Student: What surface does this nanobody cover on its target, the nitroreductase family deazaflavin-dependent oxidoreductase from a Chloroflexota bacterium?

Target sequence: MPIPDVVPFYGSVKDQLIAEIREFGHAVTGIYVGRQALVLTTTGARSGEPRVSPLAYSMDDGRYVVTASRGGSPRHPSWYLNLVANPIVTIEVDGQAIRARAIVAAGRERERLWNQHIALHPGIGAYRDMTSREIPVVVLEPIR

Starting nanobody: EVQLVESGGGLVQAGGSLRLSCVASGIPLRFRPLAWYRQPPGNERDWVATIDATRTNYADSVKGRFTVSRDNAKNTLYLQMNSLEPEDTATYYCWDFDLDIWGQGTLVTVSS

Predicted starting complex, target first:
């Protein structure tokens, strides 16, 4: 992956990742270099304010799959709670903004999607052992 | 409370080597995505190196000269810096991706 001659820095690493995904379609610095990442925008469940998160993803039959691992934390991330309350979200990936419906996977489908996801992102698999909560697997299905 | 504390900075001659440490308290570092950044005087922070459960990555400007590693027993992230150049002069920070927290930084000055 070529690094552009000039990569502007935006105040925080999270903001830098968001800006890189938006500008280049992928990360060019930091933790997501060489990995599939998207920008997820959810609506705050009580505030109504947008929440923007850079997340690793995997693909399943044209759908985008993310996990609510939060680094193995015992608490779910806010974006997960938001999409449970308001399942219409926006994802930014490959230079496109896409409306999507969030579907929390369950049962055998959840296990299948989890195994596919951690094959691409093995560090996320390790987080399962760091928390007693079951890490949600969320399907982001484009709305056409 | 989770804290990251960098150390090992100092004055070094061009061509020299230095090893930086980032000691974590309050959370085990094992498997965590971690990074080194640096802020040259009067400039923005630049990404230096990343380590996660399976890989390391480096900015082109340091590739081949710097090595990131971790010691889980000591809960410490390292940056080995070799063949130092004056352009490597900066305050170096360690950073935890999941928590979005920084250490306080350690100054490295490389003299010509």
């Amino acid at each position: 992956m070529p690094i552009p001659d000039v990569v502007p820095f935006y105040g925080s690493v999270k903001d830098q990742l968001i800006a890189e995904i938006r500008e280049f379609g992928h990360a060019v610095t930091g933790i997501y270099v060489g990995r599939q990442a998207l920008v997820l925008t959810t609506t705050g469940a009580r505030s109504g304010e947008p929440r923007v998160s850079p997340l690793a993803y995997s693909m399943d039959d044209g759908r985008y799959v993310v996990t609510a691992s939060r680094g193995g934390s015992p608490r779910h991330p806010s974006w997960y709670l938001n999409l449970v309350a308001n399942p219409i979200v926006t994802i930014e990936v490959d230079g496109q903004a896409i409306r999507a419906r969030a579907i929390v996977a369950a049962g055998r489908e959840r296990e299948r999607l989890w195994n596919q996801h951690i094959a691409l992102h093995p560090g996320i698999g390790a987080y399962r052992d760091m928390t007693s909560r079951e890490i949600p697997v969320v399907v982001l299905e484009p709305i056409r | 409370e989770v804290q990251l504390v960098e150390s090992g900075g100092g004055l070094v001659q061009a061509g020299g080597s230095l090893r930086l440490s980032c000691v974590a308290s309050g959370i085990p570092l094992r498997f965590r995505p971690l990074a080194w950044y640096r802020q040259p005087p009067g400039n923005e922070r630049d990404w230096v190196a990343t380590i996660d459960a399976t890989r390391t990555n480096y900015a082109d400007s340091v590739k081949g000269r710097f090595t990131v590693s971790r010691d889980n027993a000591k809960n410490t992230l390292y940056l080995q810096m070799n063949s130092l150049e004056p352009e490597d002069t900066a305050t170096y920070y360690c950073w935890d991706f999941d928590l979005d927290i920084w250490g306080q930084g350690t100054l490295v000055t490389v003299s010509s």

Tutor: It covers a largely nonpolar patch of loops and helices. The target's loops supply F9, the stretch from V28 to R35, and S69 to G71, while its helices supply V13, L17, P122, G123, A126, Y127 and M130. Numbering is sequential along each chain, with no antibody scheme. All the structures and effects we discuss are computed predictions, untested by experiment.

Student: The first step changes the binder with P33V/F97M. How does it fare?

Tutor: It underperforms the start in silico. Originally, CDR1's P33 rests against target I31 and Y127, and CDR3's F97 against target L17, I31 and Y32. The variant has no reliable pose, so I cannot trace the damage to either substitution. The start remains the running best.

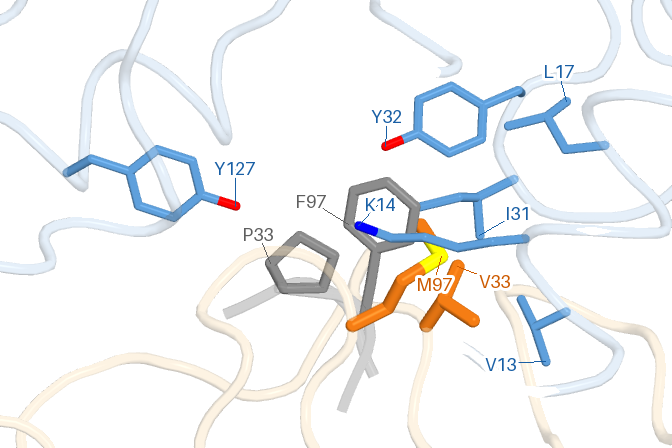
P33V/F97M near target L17, I31, Y32 and Y127, with old side chains gray, new ones orange and target residues blue. Here and below, any dashes link polar atoms that lie close in one sampled model; the text follows the consensus of the predictions, so the two can differ.

Student: What about F97H/D98E, both in CDR3?

Tutor: That pair is expected to enhance affinity greatly, and it becomes the running best. H97 keeps target I31 and Y32 but gives up L17. D98 touched target G71 and hydrogen-bonded to Y127, whereas E98 lies against target R70 and G71 and bonds to the G71 backbone. Glutamate's extra reach may suit that loop, though either substitution could account for the gain.

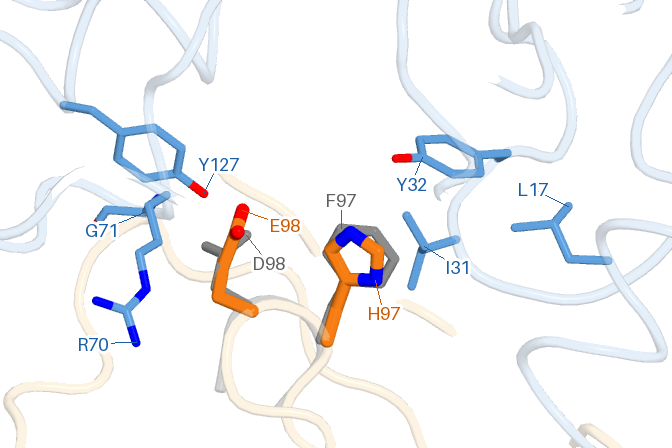
F97H/D98E with target L17, I31, Y32, R70, G71 and Y127.

Student: Next comes P28I/R32L in CDR1.

Tutor: It is predicted to be very harmful and is dropped. Neither position touches the target steadily in the running best, yet the variant cannot be placed with confidence. The contacts do not explain this, although replacing a proline and a charged residue with greasy ones might disturb the loop.

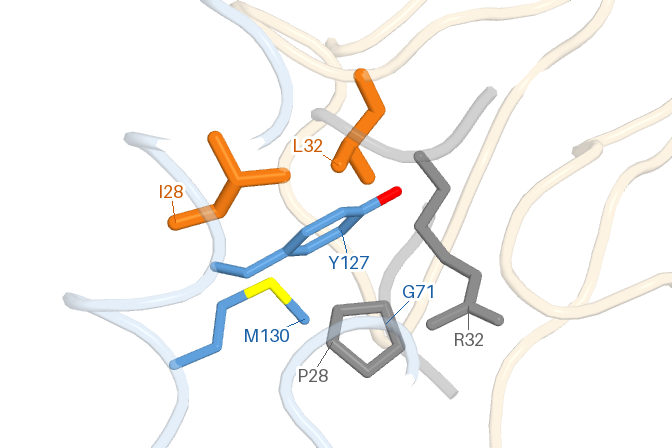
P28I/R32L with target G71, Y127 and M130.

Student: And W95Y alone, in CDR3?

Tutor: It is predicted to be harmless, but brings no gain and is not kept. Both rings sit against target V13, so the smaller aromatic seems sufficient.

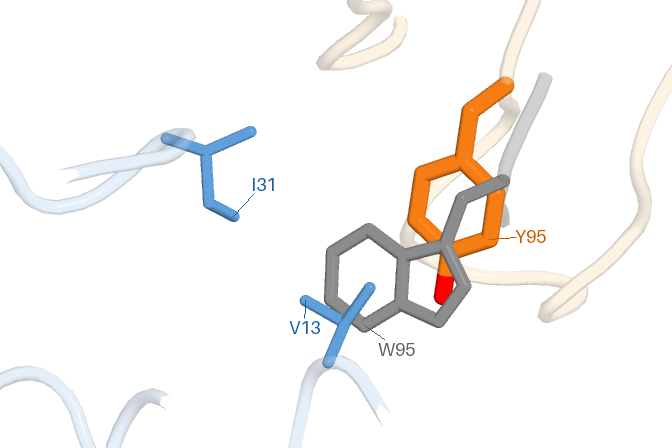
W95Y beside target V13 and I31.

Student: What does P28A/D100G do?

Tutor: By the score it is about level with the running best, which stays. Neither position, in CDR1 and CDR3 respectively, has a steady target contact before or after. Elsewhere, binder E44 meets target F9 and binder E98 meets target Y127, without evident benefit.

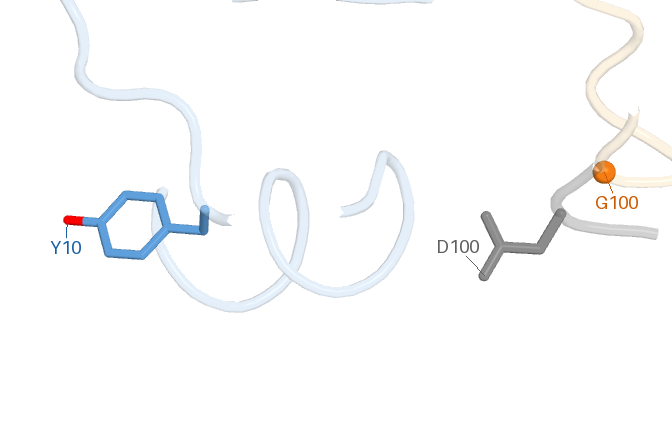
D100G shown with target Y10.

Student: How about P28I/F31Y/D52P/T54W, spanning CDR1 and CDR2?

Tutor: This is expected to hurt badly and is discarded. In the running best, binder F31 touches target A126, D52 forms a salt bridge with target R35, and T54 hydrogen-bonds to that arginine while touching target P122. No dependable pose emerges for the variant. Removing both polar partners of the arginine is a plausible cause, but the step does not isolate it.

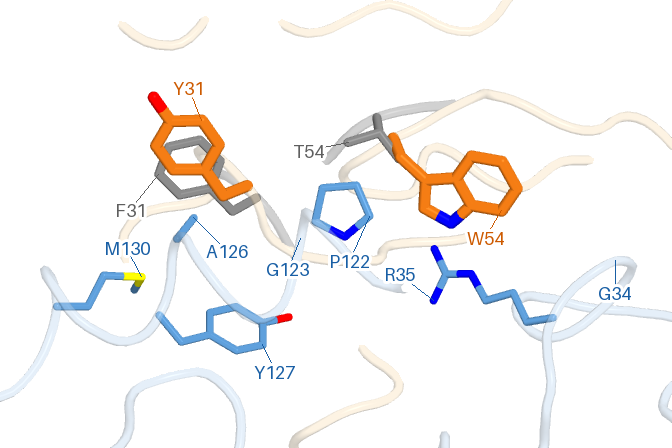
F31Y and T54W among target R35, P122, A126 and M130.

Student: What happens with P33S by itself?

Tutor: It is predicted to be neutral, so proline stays. Serine preserves the contact with target I31, and binder E98 picks up target Y127. Another small side chain apparently fits here.

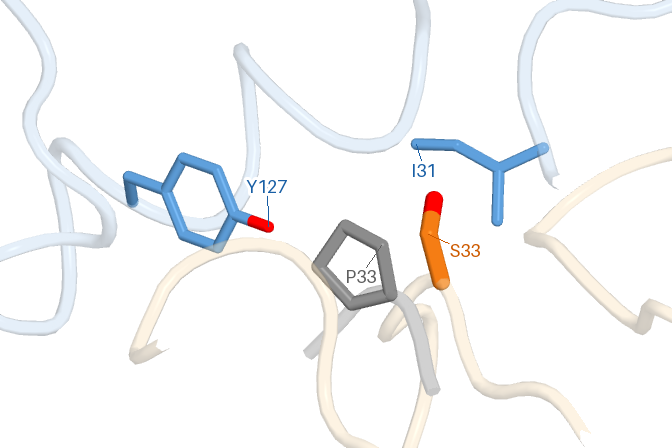
P33S with target I31 and Y127.

Student: Then there is P28N/F31G/T54D/W95Y.

Tutor: It outperforms the running best in silico, and all four substitutions carry forward. D54 turns the hydrogen bond with target R35 into a salt bridge and still touches target P122. G31 only grazes target G123 and A126, where phenylalanine rested on A126. Binder N28 has no steady partner, and Y95 stays on target V13. The added charge pairing is an attractive explanation, but the credit belongs to the set.

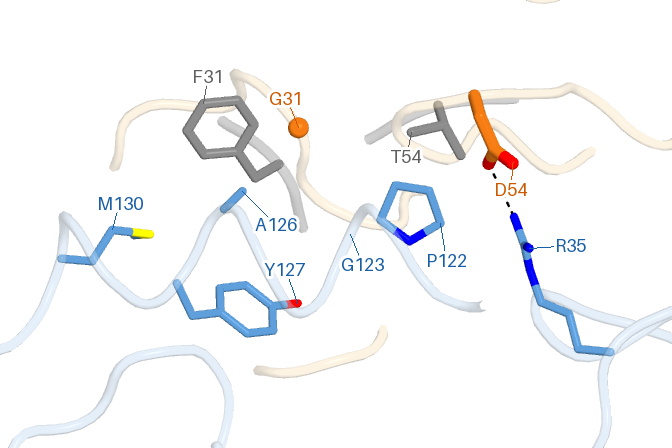
F31G and T54D with target R35, P122, G123 and A126.

Student: What follows from P33M/Y95M?

Tutor: The result is far inferior by the score and is not kept. M33 retains target I31 and Y127, adds G123 and I124, and makes a backbone hydrogen bond to Y127. Binder R32 also reaches that tyrosine, while M95 still meets target V13. The richer contacts do not explain the loss. Perhaps flexible methionines are poor replacements for rigid rings.

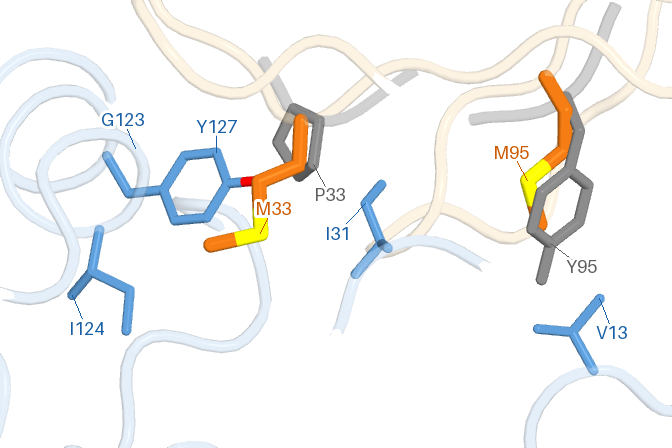
P33M/Y95M with target V13, I31, G123, I124 and Y127.

Student: And I51V/D54R in CDR2?

Tutor: It is expected to reduce affinity sharply, so the running best stands. Position 51 has no steady target contact either way. R54 still touches target P122, but the salt bridge is gone, and a positive charge near target R35 probably brings repulsion. An effect of V51 cannot be excluded.

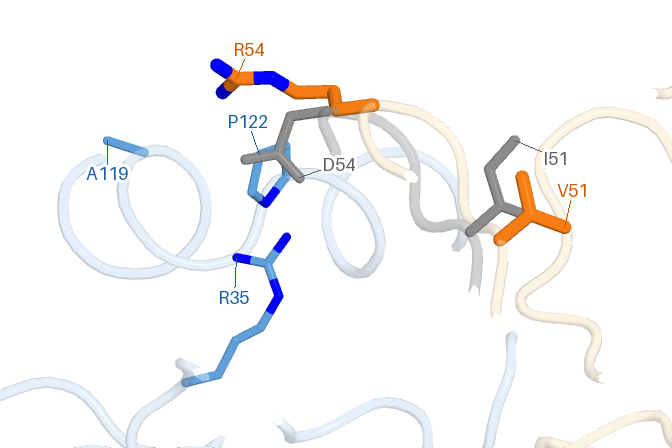
I51V/D54R with target R35, A119 and P122.

Student: What if Y95W restores the tryptophan?

Tutor: That underperforms in silico, and tyrosine stays. Either ring contacts target V13, and the variant even gains a hydrogen bond from binder T50 to the target G30 backbone, plus contact between binder H97 and target Y32. Those contacts offer no reason for the decline. Since the two rings tied earlier, the preference seems to depend on the surrounding sequence.

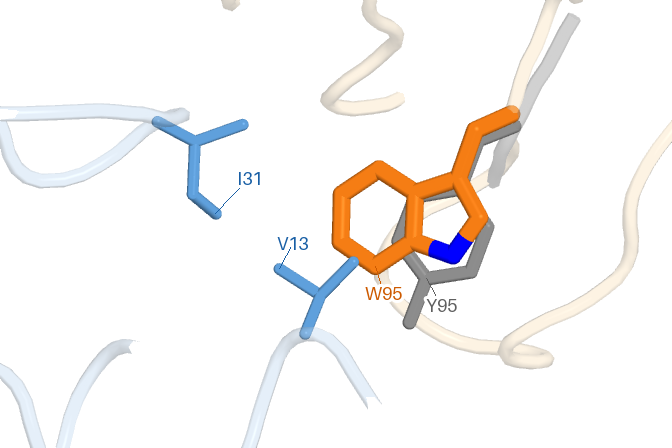
Y95W beside target V13 and I31.

Student: How does L29V in CDR1 turn out?

Tutor: It is predicted to be helpful and joins the running best. Neither leucine nor valine touches the target steadily, but their neighbours gain contacts: binder I27 with target M130, R32 with target Y127, and P33 with target G123. Meanwhile, binder E98 loses its bond to the target G71 backbone. The smaller side chain may let CDR1 settle against the helix.

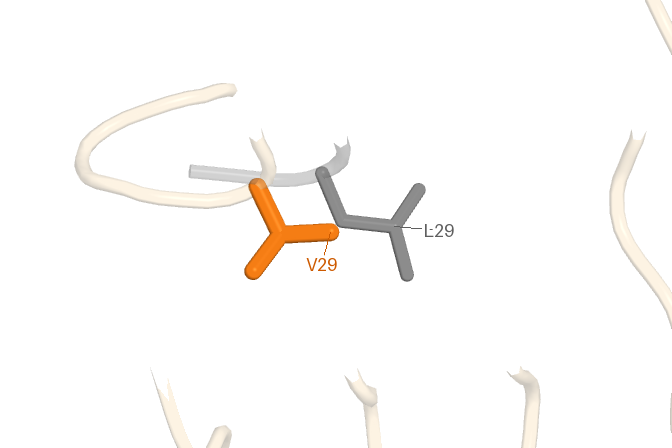
L29V, with no target residue near enough to be drawn.

Student: What about G31H/L99H?

Tutor: That variant is inferior by the score and is set aside. H31 reaches target A126 and M130, but in CDR3, H99 loses leucine's contact with target G71. The pose shifts, and the CDR1 contacts just gained disappear. Binder D54 now engages target R35 and P122, and binder R55 bonds to the target I31 backbone, apparently without making up the difference.

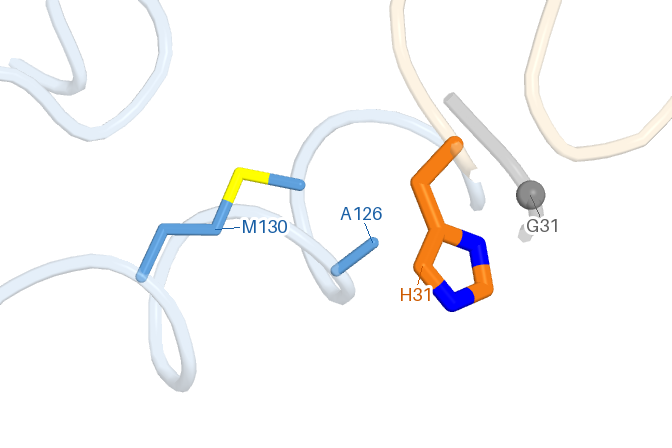
G31H with target A126 and M130.

Student: And I27F, also in CDR1?

Tutor: It is expected to hurt, so isoleucine stays. Phenylalanine fails to hold the contact with target M130. Binder R32 and P33 lose target Y127 and G123 respectively, and binder T50 loses its bond to target G30, although E98 regains its bond to target G71. The ring may be too bulky for this loop arrangement.

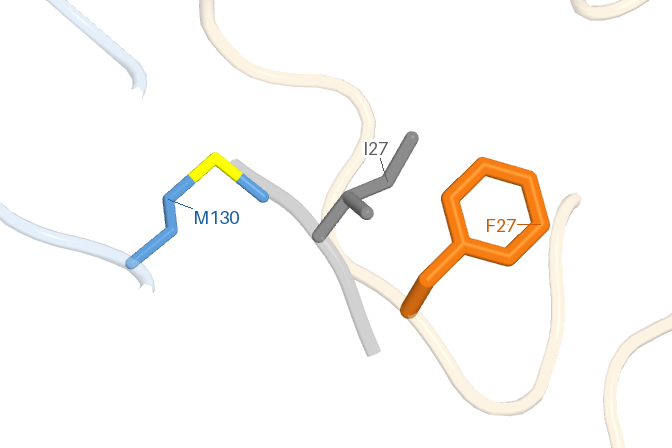
I27F with target M130.

Student: What comes of G31D/D52T/R55Y/Y95A?

Tutor: It is predicted to be strongly harmful and is dropped. Beforehand, binder D52 pairs with target R35 and bonds to the G123 backbone, while binder R55 lies against that arginine despite their like charges. Binder Y95 covers target V13, and G31 skims the target helix. The variant has no trustworthy pose. Losing the acid and the ring at 95 could both matter, but their effects cannot be separated from the rest.

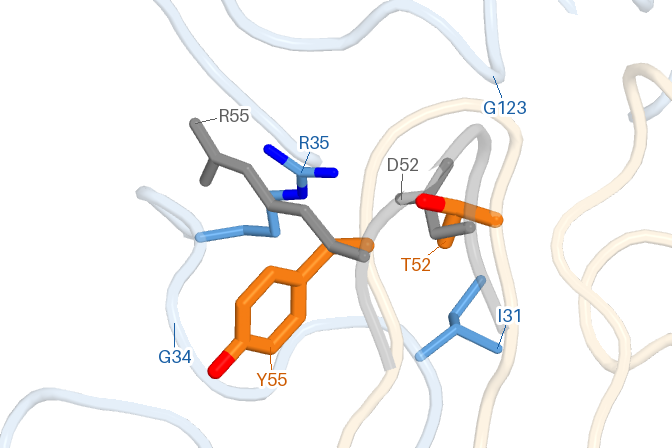
D52T and R55Y, laid onto the earlier design's pose, with target I31, G34, R35 and G123.

Student: Which design is best overall?

Tutor: The one carrying P28N/L29V/F31G/T54D/W95Y/F97H/D98E. It is far superior to the start by the score, and its interface is predicted with confidence.

Final sequence: EVQLVESGGGLVQAGGSLRLSCVASGINVRGRPLAWYRQPPGNERDWVATIDADRTNYADSVKGRFTVSRDNAKNTLYLQMNSLEPEDTATYYCYDHELDIWGQGTLVTVSS

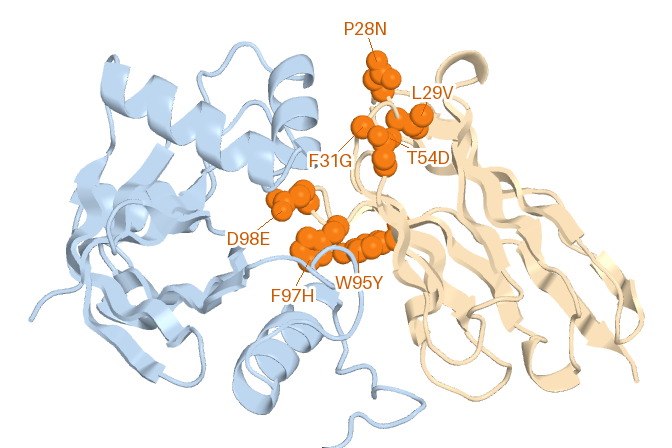
The whole final complex, with the target pale blue, the binder pale orange and side chains that differ from the start as orange spheres.

Student: So what does this target want from a binder?

Tutor: The predictions favor acidic CDR2 residues near target R35. Binder D52 holds the salt bridge, and D54 belongs to a winning set, though its own bridge is not steady in the final model. They also favor aromatic cover for target V13, from binder Y37, Y95 and W102, with framework W47 lying across target T29, G30 and V33.

In CDR3, the favored pair is H97, against target I31, and E98, which ends up hydrogen-bonded to target Y32, while L99 rests on target G71. CDR1 does best with compact residues: I27 on target M130, V29 away from direct contact, and P33 against target I31, G123 and Y127. Alongside them, binder R32 bonds to the target G71 backbone.

The predictions disfavor phenylalanine at binder position 27, and combinations that put arginine at 54, remove D52 or R32, or strip the ring from 95. Extra contacts alone are a poor guide, since several variants gain them and still fare worse.